# Single-residue swaps in a nanobody designed against a sporulation related domain-containing protein

The target was a sporulation related domain-containing protein from Pseudomonadota, possibly a single domain of a longer chain. The binding site spanned a strand, the loop following it and one face of a helix.

Target sequence: MQNTPAQSLGRYLITPLTRLTDSGQYAASVSIRRGMHDRIFRLIPRFDSAANAERYALAQGQHFVLNNQLA

Starting nanobody (VHH) sequence: QVQLQESGGGLVQAGGSLRLSCAASGTSFSILDAGWYRQAPGKEREFVAAITSGGITHYADSVKGRFTISRDNAKNTVYLQMNSLKPEDTAVYYCAVGALSLSSDESAIYWGQGTQVTVSS

Predicted structure:
């Protein structure tokens, strides 16, 4: 599978993750890593394309880091 | 450990409006994003709208311009204002909430029991 672009933000590495669901729409998750610690956030929306899901996941990961929702 | 309580469904004439509410409660969790799905008879559950804790929204194309999602973070409540309702909006509407336990490295999505919305001609 593939290479989903990751983005650095400070000490965090944000990786959008997408999955084609049975309905034909894409689910989105975002991995947020700091050092060797990785957290996975499953997101609510569904998308008609992998690209839209990826963009949303990246934006949400940035939001979580900037708003200190990672503890 | 998140409990969701939905309200606001009912019967309405086409062109009318309804406002759905979903209150989240529980202990030791942080609410991330929240949204609504719906399921009409004989169809798969479909995404309707979502909103992040920071207020960023996303809508299914079929409801854009007619539905507005909002949230009150102080009350842990998410709202769906549904305007210009059509018979094809008839469905059971489910609240969905992404939440992270303060002691967990992985979030989960919690679902409400659903509230019926029926739009008549």
């Amino acid at each position: 599978m593939q290479n989903t672009p990751a983005q650095s933000l400070g000490r965090y590495l944000i990786t959008p993750l997408t999955r084609l669901t049975d309905s034909g729409q894409y689910a989105a998750s975002v991995s947020i890593r700091r050092g060797m610690h990785d957290r996975i956030f499953r997101l609510i929306p569904r998308f008609d394309s992998a690209a839209n899901a990826e963009r949303y996941a990246l934006a949400q990961g940035q939001h979580f880091v900037l708003n200190n929702q990672l503890a | 450990q998140v409990q969701l309580q939905e309200s606001g469904g009912g019967l309405v004439q086409a062109g009318g409006s309804l406002r759905l509410s979903c209150a989240a409660s529980g202990t030791s969790f942080s609410i991330l994003d929240a949204g609504w799905y719906r399921q009409a008879p004989g169809k798969e559950r479909e995404f309707v709208a979502a909103i992040t804790s920071g207020g960023i929204t996303h809508y299914a194309d079929s409801v854009k311009g007619r539905f507005t999602i909002s949230r009150d973070n102080a009350k842990n409540t998410v709202y769906l204002q549904m305007n210009s309702l059509k018979p094809e909006d008839t469905a059971v509407y489910y609240c969905a909430v992404g939440a992270l336990s303060l002691s967990s490295d992985e979030s989960a999505i919690y679902w409400g029991q659903g509230t019926q919305v029926t739009v008549s001609s």

All structures and outcomes described here were computed rather than measured, and real binding may differ. Residues are numbered sequentially along each chain, not by an antibody scheme. The binder met the target through its three variable loops (CDR1 to CDR3) and part of its framework. Each trial made one swap in the current lead, the best design up to that point, and was compared with it.

## 1. A to M at position 34

The binder's A34, in CDR1, only grazed target I44. Swapping it for methionine left predicted binding essentially unchanged. M34 made the same marginal contact, while binder S107 gained a hydrogen bond to the backbone of target I40. The longer side chain apparently found little extra surface to cover, and the starting design remained the current lead.

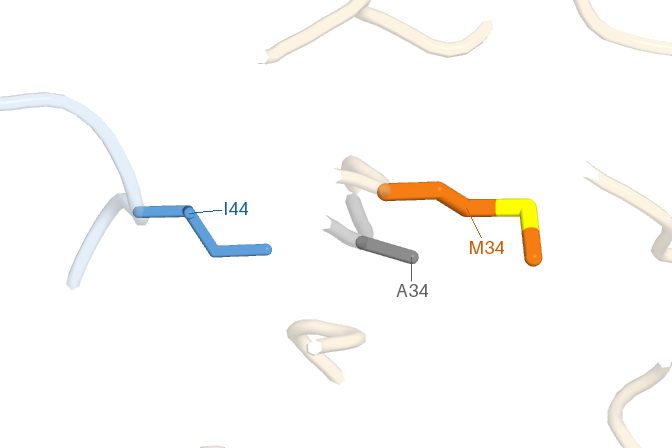
A to M at position 34 beside target I44, with the old side chain in gray, the new one in orange and the target in blue. Dashes in these pictures mark polar contacts in a single prediction; only those that persist from model to model count as bonds in the text.

## 2. I to Y at position 56

Tyrosine replaced the binder's I56, a CDR2 residue with no consistent target contact. The variant came out far behind in the prediction and could not be placed reliably on the target. A bulky ring may have been hard to fit beside the target helix, although no lost contact of I56 explained the result.

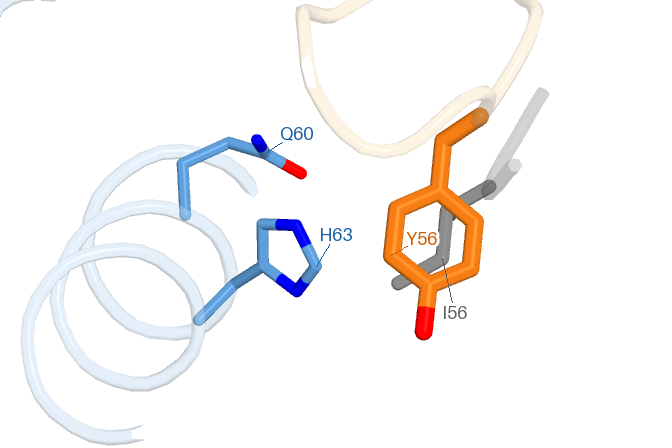
I to Y at position 56, with target Q60 and H63.

## 3. S to R at position 30

In CDR1, the binder's S30 lay just within reach of target Q69. The swap to arginine was predicted to boost binding. R30 rested against Q69 and hydrogen-bonded to its backbone, suggesting that a long side chain tipped with hydrogen-bond donors could span a gap that serine could not. This variant became the current lead.

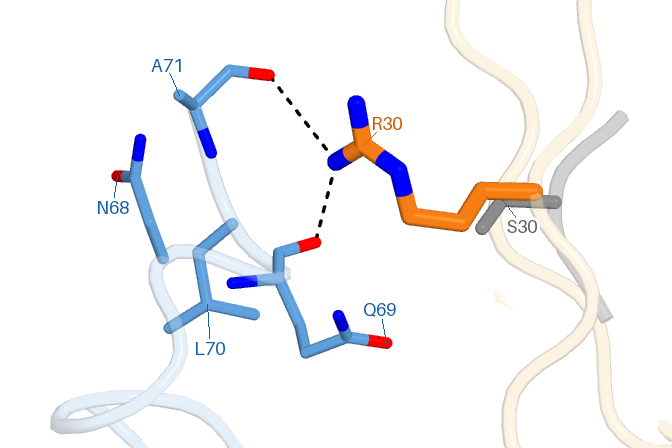
S to R at position 30, with target N68, Q69, L70 and A71.

## 4. I to Y at position 31

The neighboring binder residue, I31, also brushed target Q69 and was changed to tyrosine. This put the design far behind the current lead in the prediction. Y31 made fuller contact with Q69, but binder L32 lost its packing against target F41. The ring may have shifted CDR1, trading a hydrophobic contact for a less useful one with a polar residue.

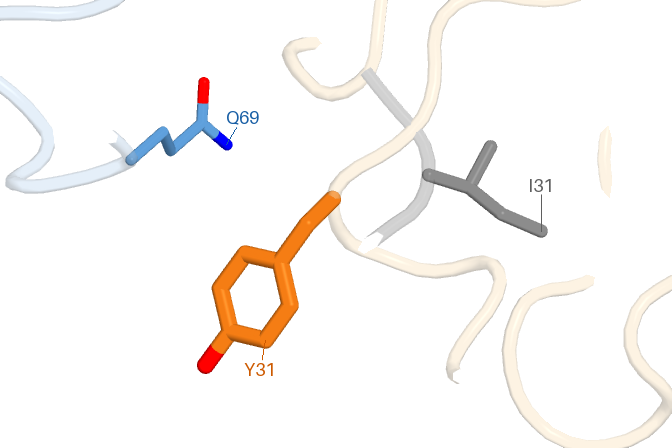
I to Y at position 31, with target Q69.

## 5. E to Y at position 106

The binder's E106, in CDR3, had no regular partner on the target. Tyrosine in its place was predicted to diminish binding sharply, and no dependable arrangement of the complex emerged. Direct contacts did not account for this. One possibility is that glutamate offered longer-range attraction to the target arginines in the vicinity.

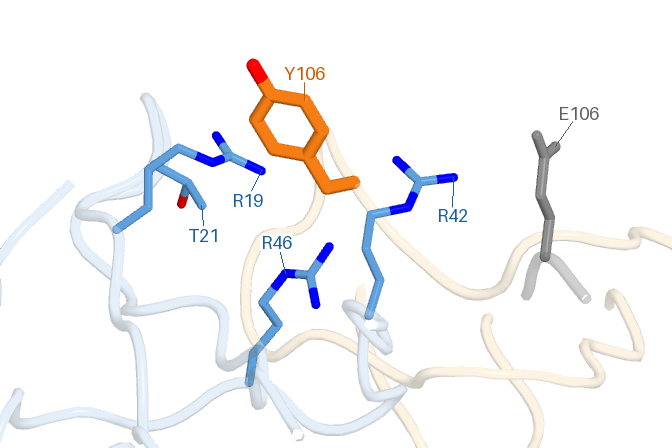
E to Y at position 106, overlaid on the earlier design's pose, with target R19, T21, R42 and R46.

## 6. A to E at position 96

Glutamate was substituted for the binder's A96, which sat against target I44 at the base of CDR3. In the prediction the variant fell far behind, and its position on the target became uncertain. Alanine's methyl group suits close packing against isoleucine, whereas glutamate probably crowded the spot and brought a charge into nonpolar surroundings.

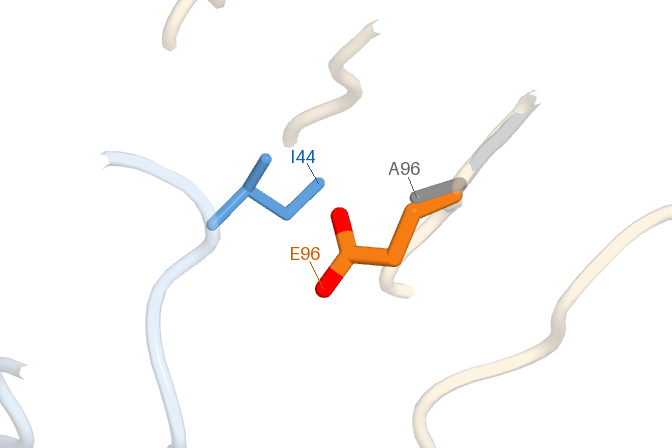
A to E at position 96, overlaid on the earlier design's pose, with target I44.

## 7. A to W at position 50

The binder's A50, in CDR2, nestled against I44 and P45 of the target loop. A swap to tryptophan was predicted to diminish binding greatly. No reliable complex was obtained, most likely because a space fitted to a methyl group could not take an indole ring without forcing the surfaces apart.

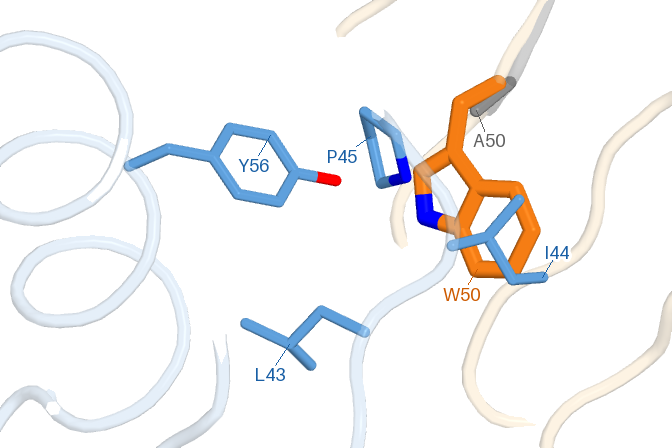
A to W at position 50, overlaid on the earlier design's pose, with target L43, I44, P45 and Y56.

## 8. L to H at position 32

Histidine replaced the binder's L32, a CDR1 residue that contacted the aromatic rings of target F41 and F64. The variant came out about level in the prediction. H32 kept the contact with F41 but not F64, and binder S107 also lost its packing against F41. The histidine ring may have covered enough surface to stand in for leucine, but the swap was not retained.

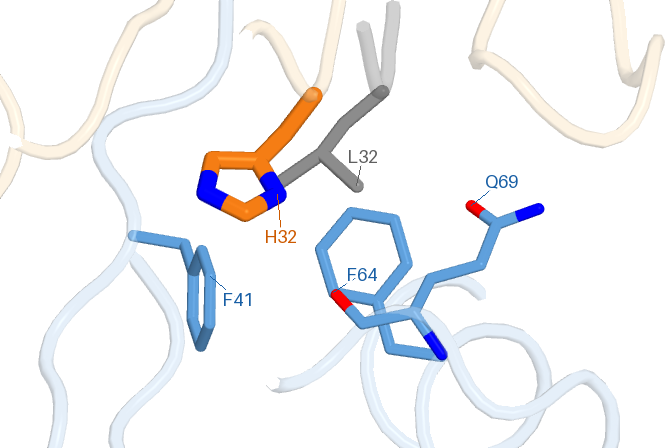
L to H at position 32, with target F41, F64 and Q69.

## 9. L to Y at position 32

The same binder leucine, lying against target F41 and F64, was next changed to tyrosine. Predicted binding hardly moved. Y32 preserved both contacts and added a hydrogen bond to the backbone of target R42. The position seemed to have room for an aromatic ring, and the new bond may only have repaid the cost of removing water from the hydroxyl. The current lead kept leucine.

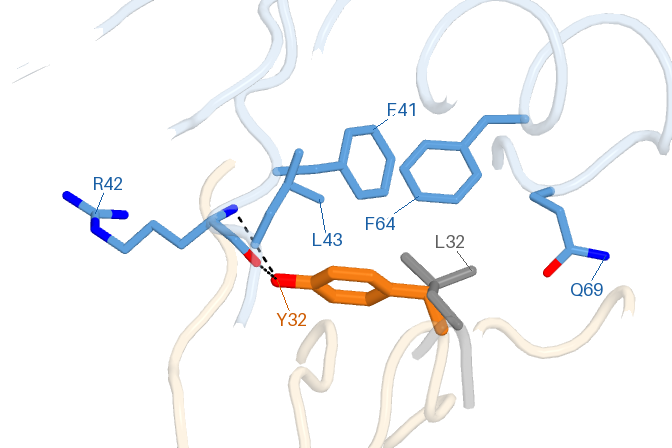
L to Y at position 32, with target F41, R42, L43, F64 and Q69.

## 10. D to S at position 105

In CDR3, the binder's D105 hydrogen-bonded to target H37 and lay against target R39, with which it formed a salt bridge. With serine here, the design came out far behind in the prediction and had no well-defined placement. Serine is shorter and uncharged, so losing the salt bridge plausibly loosened CDR3 from the target strand.

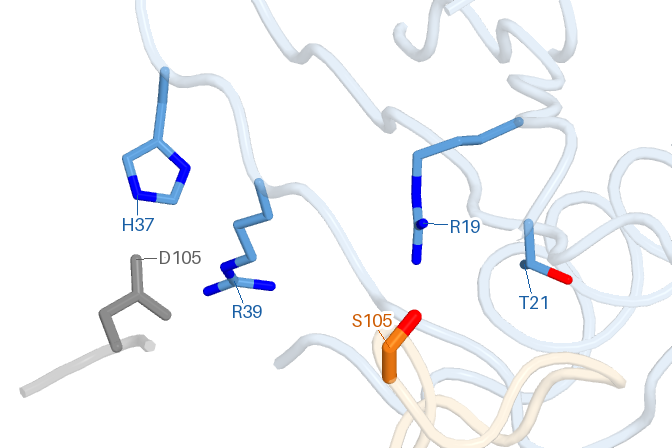
D to S at position 105, overlaid on the earlier design's pose, with target R19, T21, H37 and R39.

## 11. S to R at position 53

Arginine took the place of the binder's S53, a CDR2 residue hydrogen-bonded to target H63. The swap made no appreciable difference to predicted binding and was not carried forward. R53 gave up the bond to H63 and only skimmed target Q69, which suggested that this bond contributed little in the current lead.

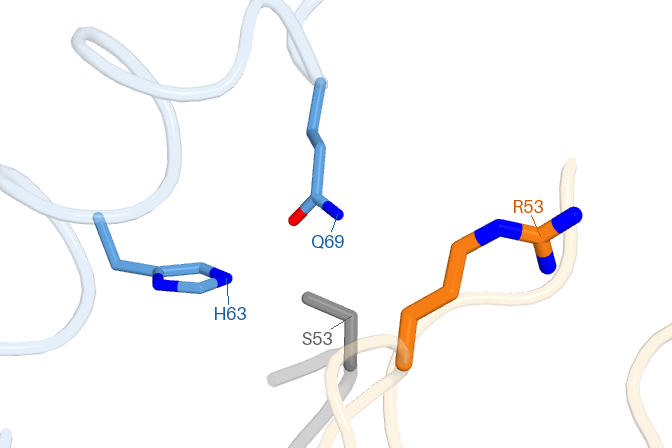
S to R at position 53, with target H63 and Q69.

## 12. H to D at position 58

The binder's H58, in CDR2, rested on target P45 and F47. Replacing it with aspartate was predicted to boost binding greatly. D58 kept both contacts and also reached target Y56. Elsewhere, binder D33 gained packing against target L43 and a hydrogen bond to Y56, and binder R30 met target F64. The binder's framework residues Y37 and F47 lost, respectively, a hydrogen bond and a packing contact with target R46.

The smaller side chain may have let the binder settle toward the helix, a gain in overall fit rather than a new charge pair. This variant, carrying R30 and D58, became the current lead.

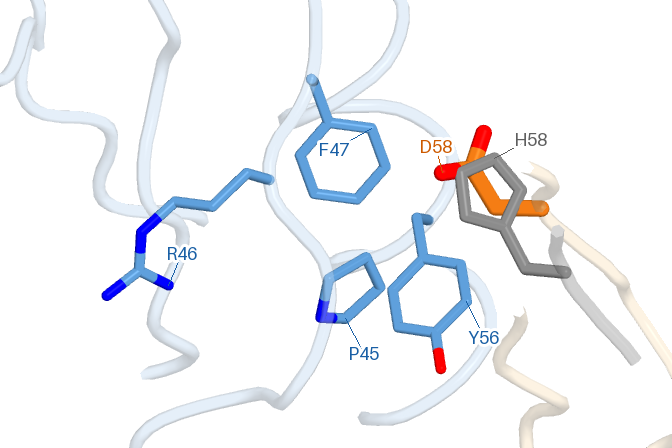
H to D at position 58, with target P45, R46, F47 and Y56.

## 13. S to G at position 103

Glycine replaced the binder's S103, a CDR3 residue with no persistent target contact. The result was far behind the current lead in the prediction. G103 likewise lacked a partner. Binder D105 and S107 gained hydrogen bonds to the backbone of the target strand, while binder R30 parted from target F64. These mixed changes did not clearly explain the decline, though glycine may have made the loop too flexible.

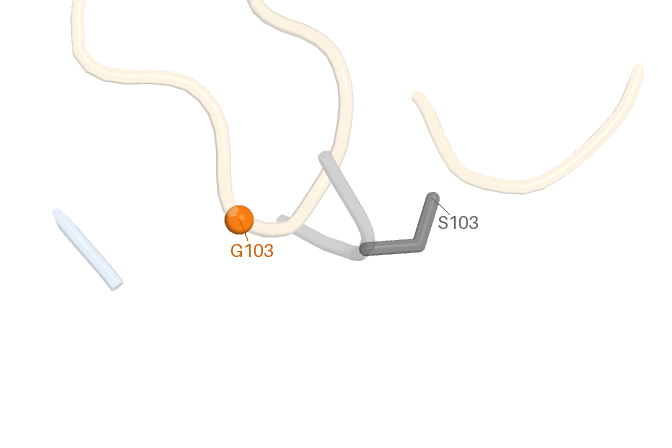
S to G at position 103, with no target residue near enough to be drawn.

## 14. A to M at position 34

Methionine was tried again at the binder's A34, which still only grazed target I44, now with R30 and D58 present. Here it was predicted to diminish binding severely. M34 itself gained nothing. Binder D33 lost its packing with target L43 and its hydrogen bond to target Y56, and binder R30 left target F64. Contacts formed elsewhere, including the earlier bond from binder Y37 to target R46. A swap that was neutral in trial 1 thus appeared to undo part of the fit reached in trial 12.

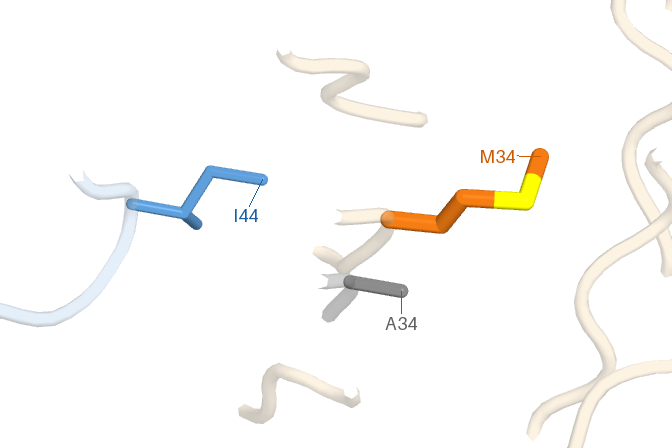
A to M at position 34, with target I44.

## 15. D to Q at position 33

The binder's D33, in CDR1, contacted target L43, I44 and Y56. It hydrogen-bonded to the I44 backbone, to Y56 and, through its own backbone, to target Q60. A swap to glutamine came out far behind in the prediction.

Q33 kept the bonds to I44 and Y56 but lost the Q60 bond and the packing against Y56. Binder T52 also lost contact with Y56, and binder S53 its backbone bond to Q60. Binder R30 left target F64 and bonded to the backbone of target Q69 and A71. The longer, neutral side chain probably disturbed the close fit against the helix.

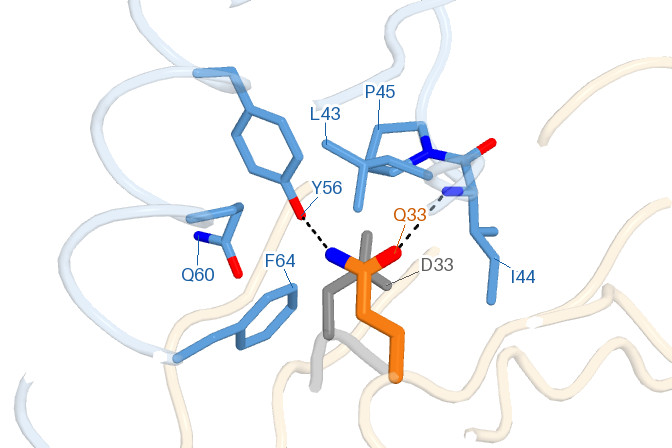
D to Q at position 33, with target L43, I44, P45, Y56, Q60 and F64.

## 16. R to S at position 30

In the current lead, the binder's R30 lay against target F64 and hydrogen-bonded to target N68. Restoring the original serine was predicted to diminish binding by a wide margin. S30 made no lasting contact, and added packing between binder D105 and target H37 did not compensate. Together with trial 3, this suggested that arginine's reach was useful even though its partners had changed.

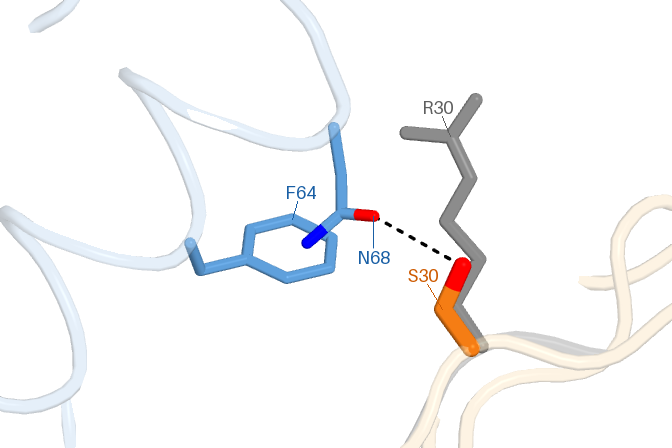
R to S at position 30, with target F64 and N68.

## 17. L to N at position 32

Asparagine replaced the binder's L32, which by now touched target Q60 as well as F41 and F64. The prediction placed this variant far behind. N32 still met both phenylalanines but not Q60, and binder D33 lost its backbone bond to Q60. A small polar amide probably covered this hydrophobic patch less well than leucine or a ring, although histidine and tyrosine had been tested only in an earlier lead.

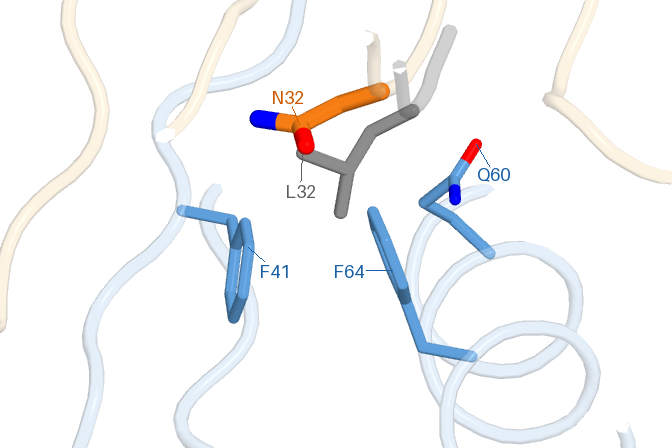
L to N at position 32, with target F41, Q60 and F64.

## 18. D to E at position 33

The binder's D33, engaged with target L43, I44, Y56 and Q60, was changed to glutamate, which has the same charge and one more methylene group. This was predicted to diminish binding greatly. E33 retained the contacts with L43, I44 and Y56 but lost the bond to Q60. Binder S53 also lost its bonds to Q60, and binder R30 its contact with target F64. Since glutamine and glutamate both fell far behind, added length seemed a likelier cause than charge.

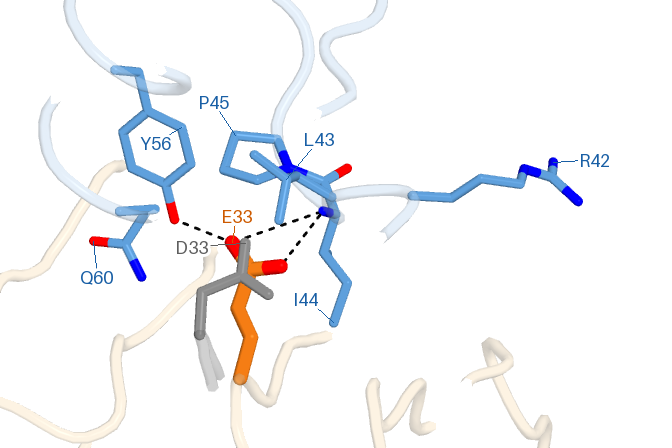
D to E at position 33, with target R42, L43, I44, P45, Y56 and Q60.

## The final design and what the predictions favored

The best design overall was that of trial 12, carrying S to R at position 30 and H to D at position 58. It came out far ahead of the starting nanobody in the prediction, with a confidently modelled interface.

Final sequence: QVQLQESGGGLVQAGGSLRLSCAASGTSFRILDAGWYRQAPGKEREFVAAITSGGITDYADSVKGRFTISRDNAKNTVYLQMNSLKPEDTAVYYCAVGALSLSSDESAIYWGQGTQVTVSS

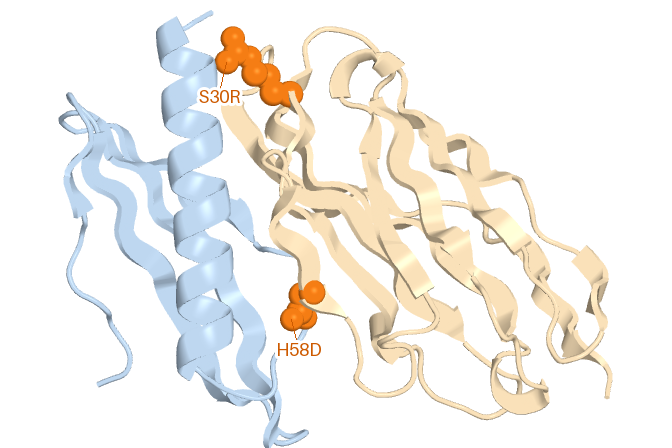
The whole final complex, with the target in pale blue, the binder in pale orange and the side chains that differ from the start as orange spheres.

The predictions favored a binder that closely surrounded target I44 and P45 while holding both the strand and the helix. At the loop, this meant small nonpolar residues at binder positions 50 and 96, supported by binder Y37, F47 and I109, which were not varied. At the strand, aspartate was favored at position 105, paired with target H37 and R39. Toward the helix, the preferred residues were a long arginine at 30, aspartate at 33 and aspartate rather than histidine at 58. Leucine at 32 suited target F41 and F64, with tyrosine or histidine tolerated in an earlier lead.

The predictions argued against bulk at 50, a larger charged residue at 96, extra length at 33, a small polar residue at 32, serine at 30 or 105, and methionine at 34 once R30 and D58 were present. Positions with little or no direct contact also called for caution, as tyrosine at 31, 56 or 106 and glycine at 103 were each predicted to diminish binding greatly.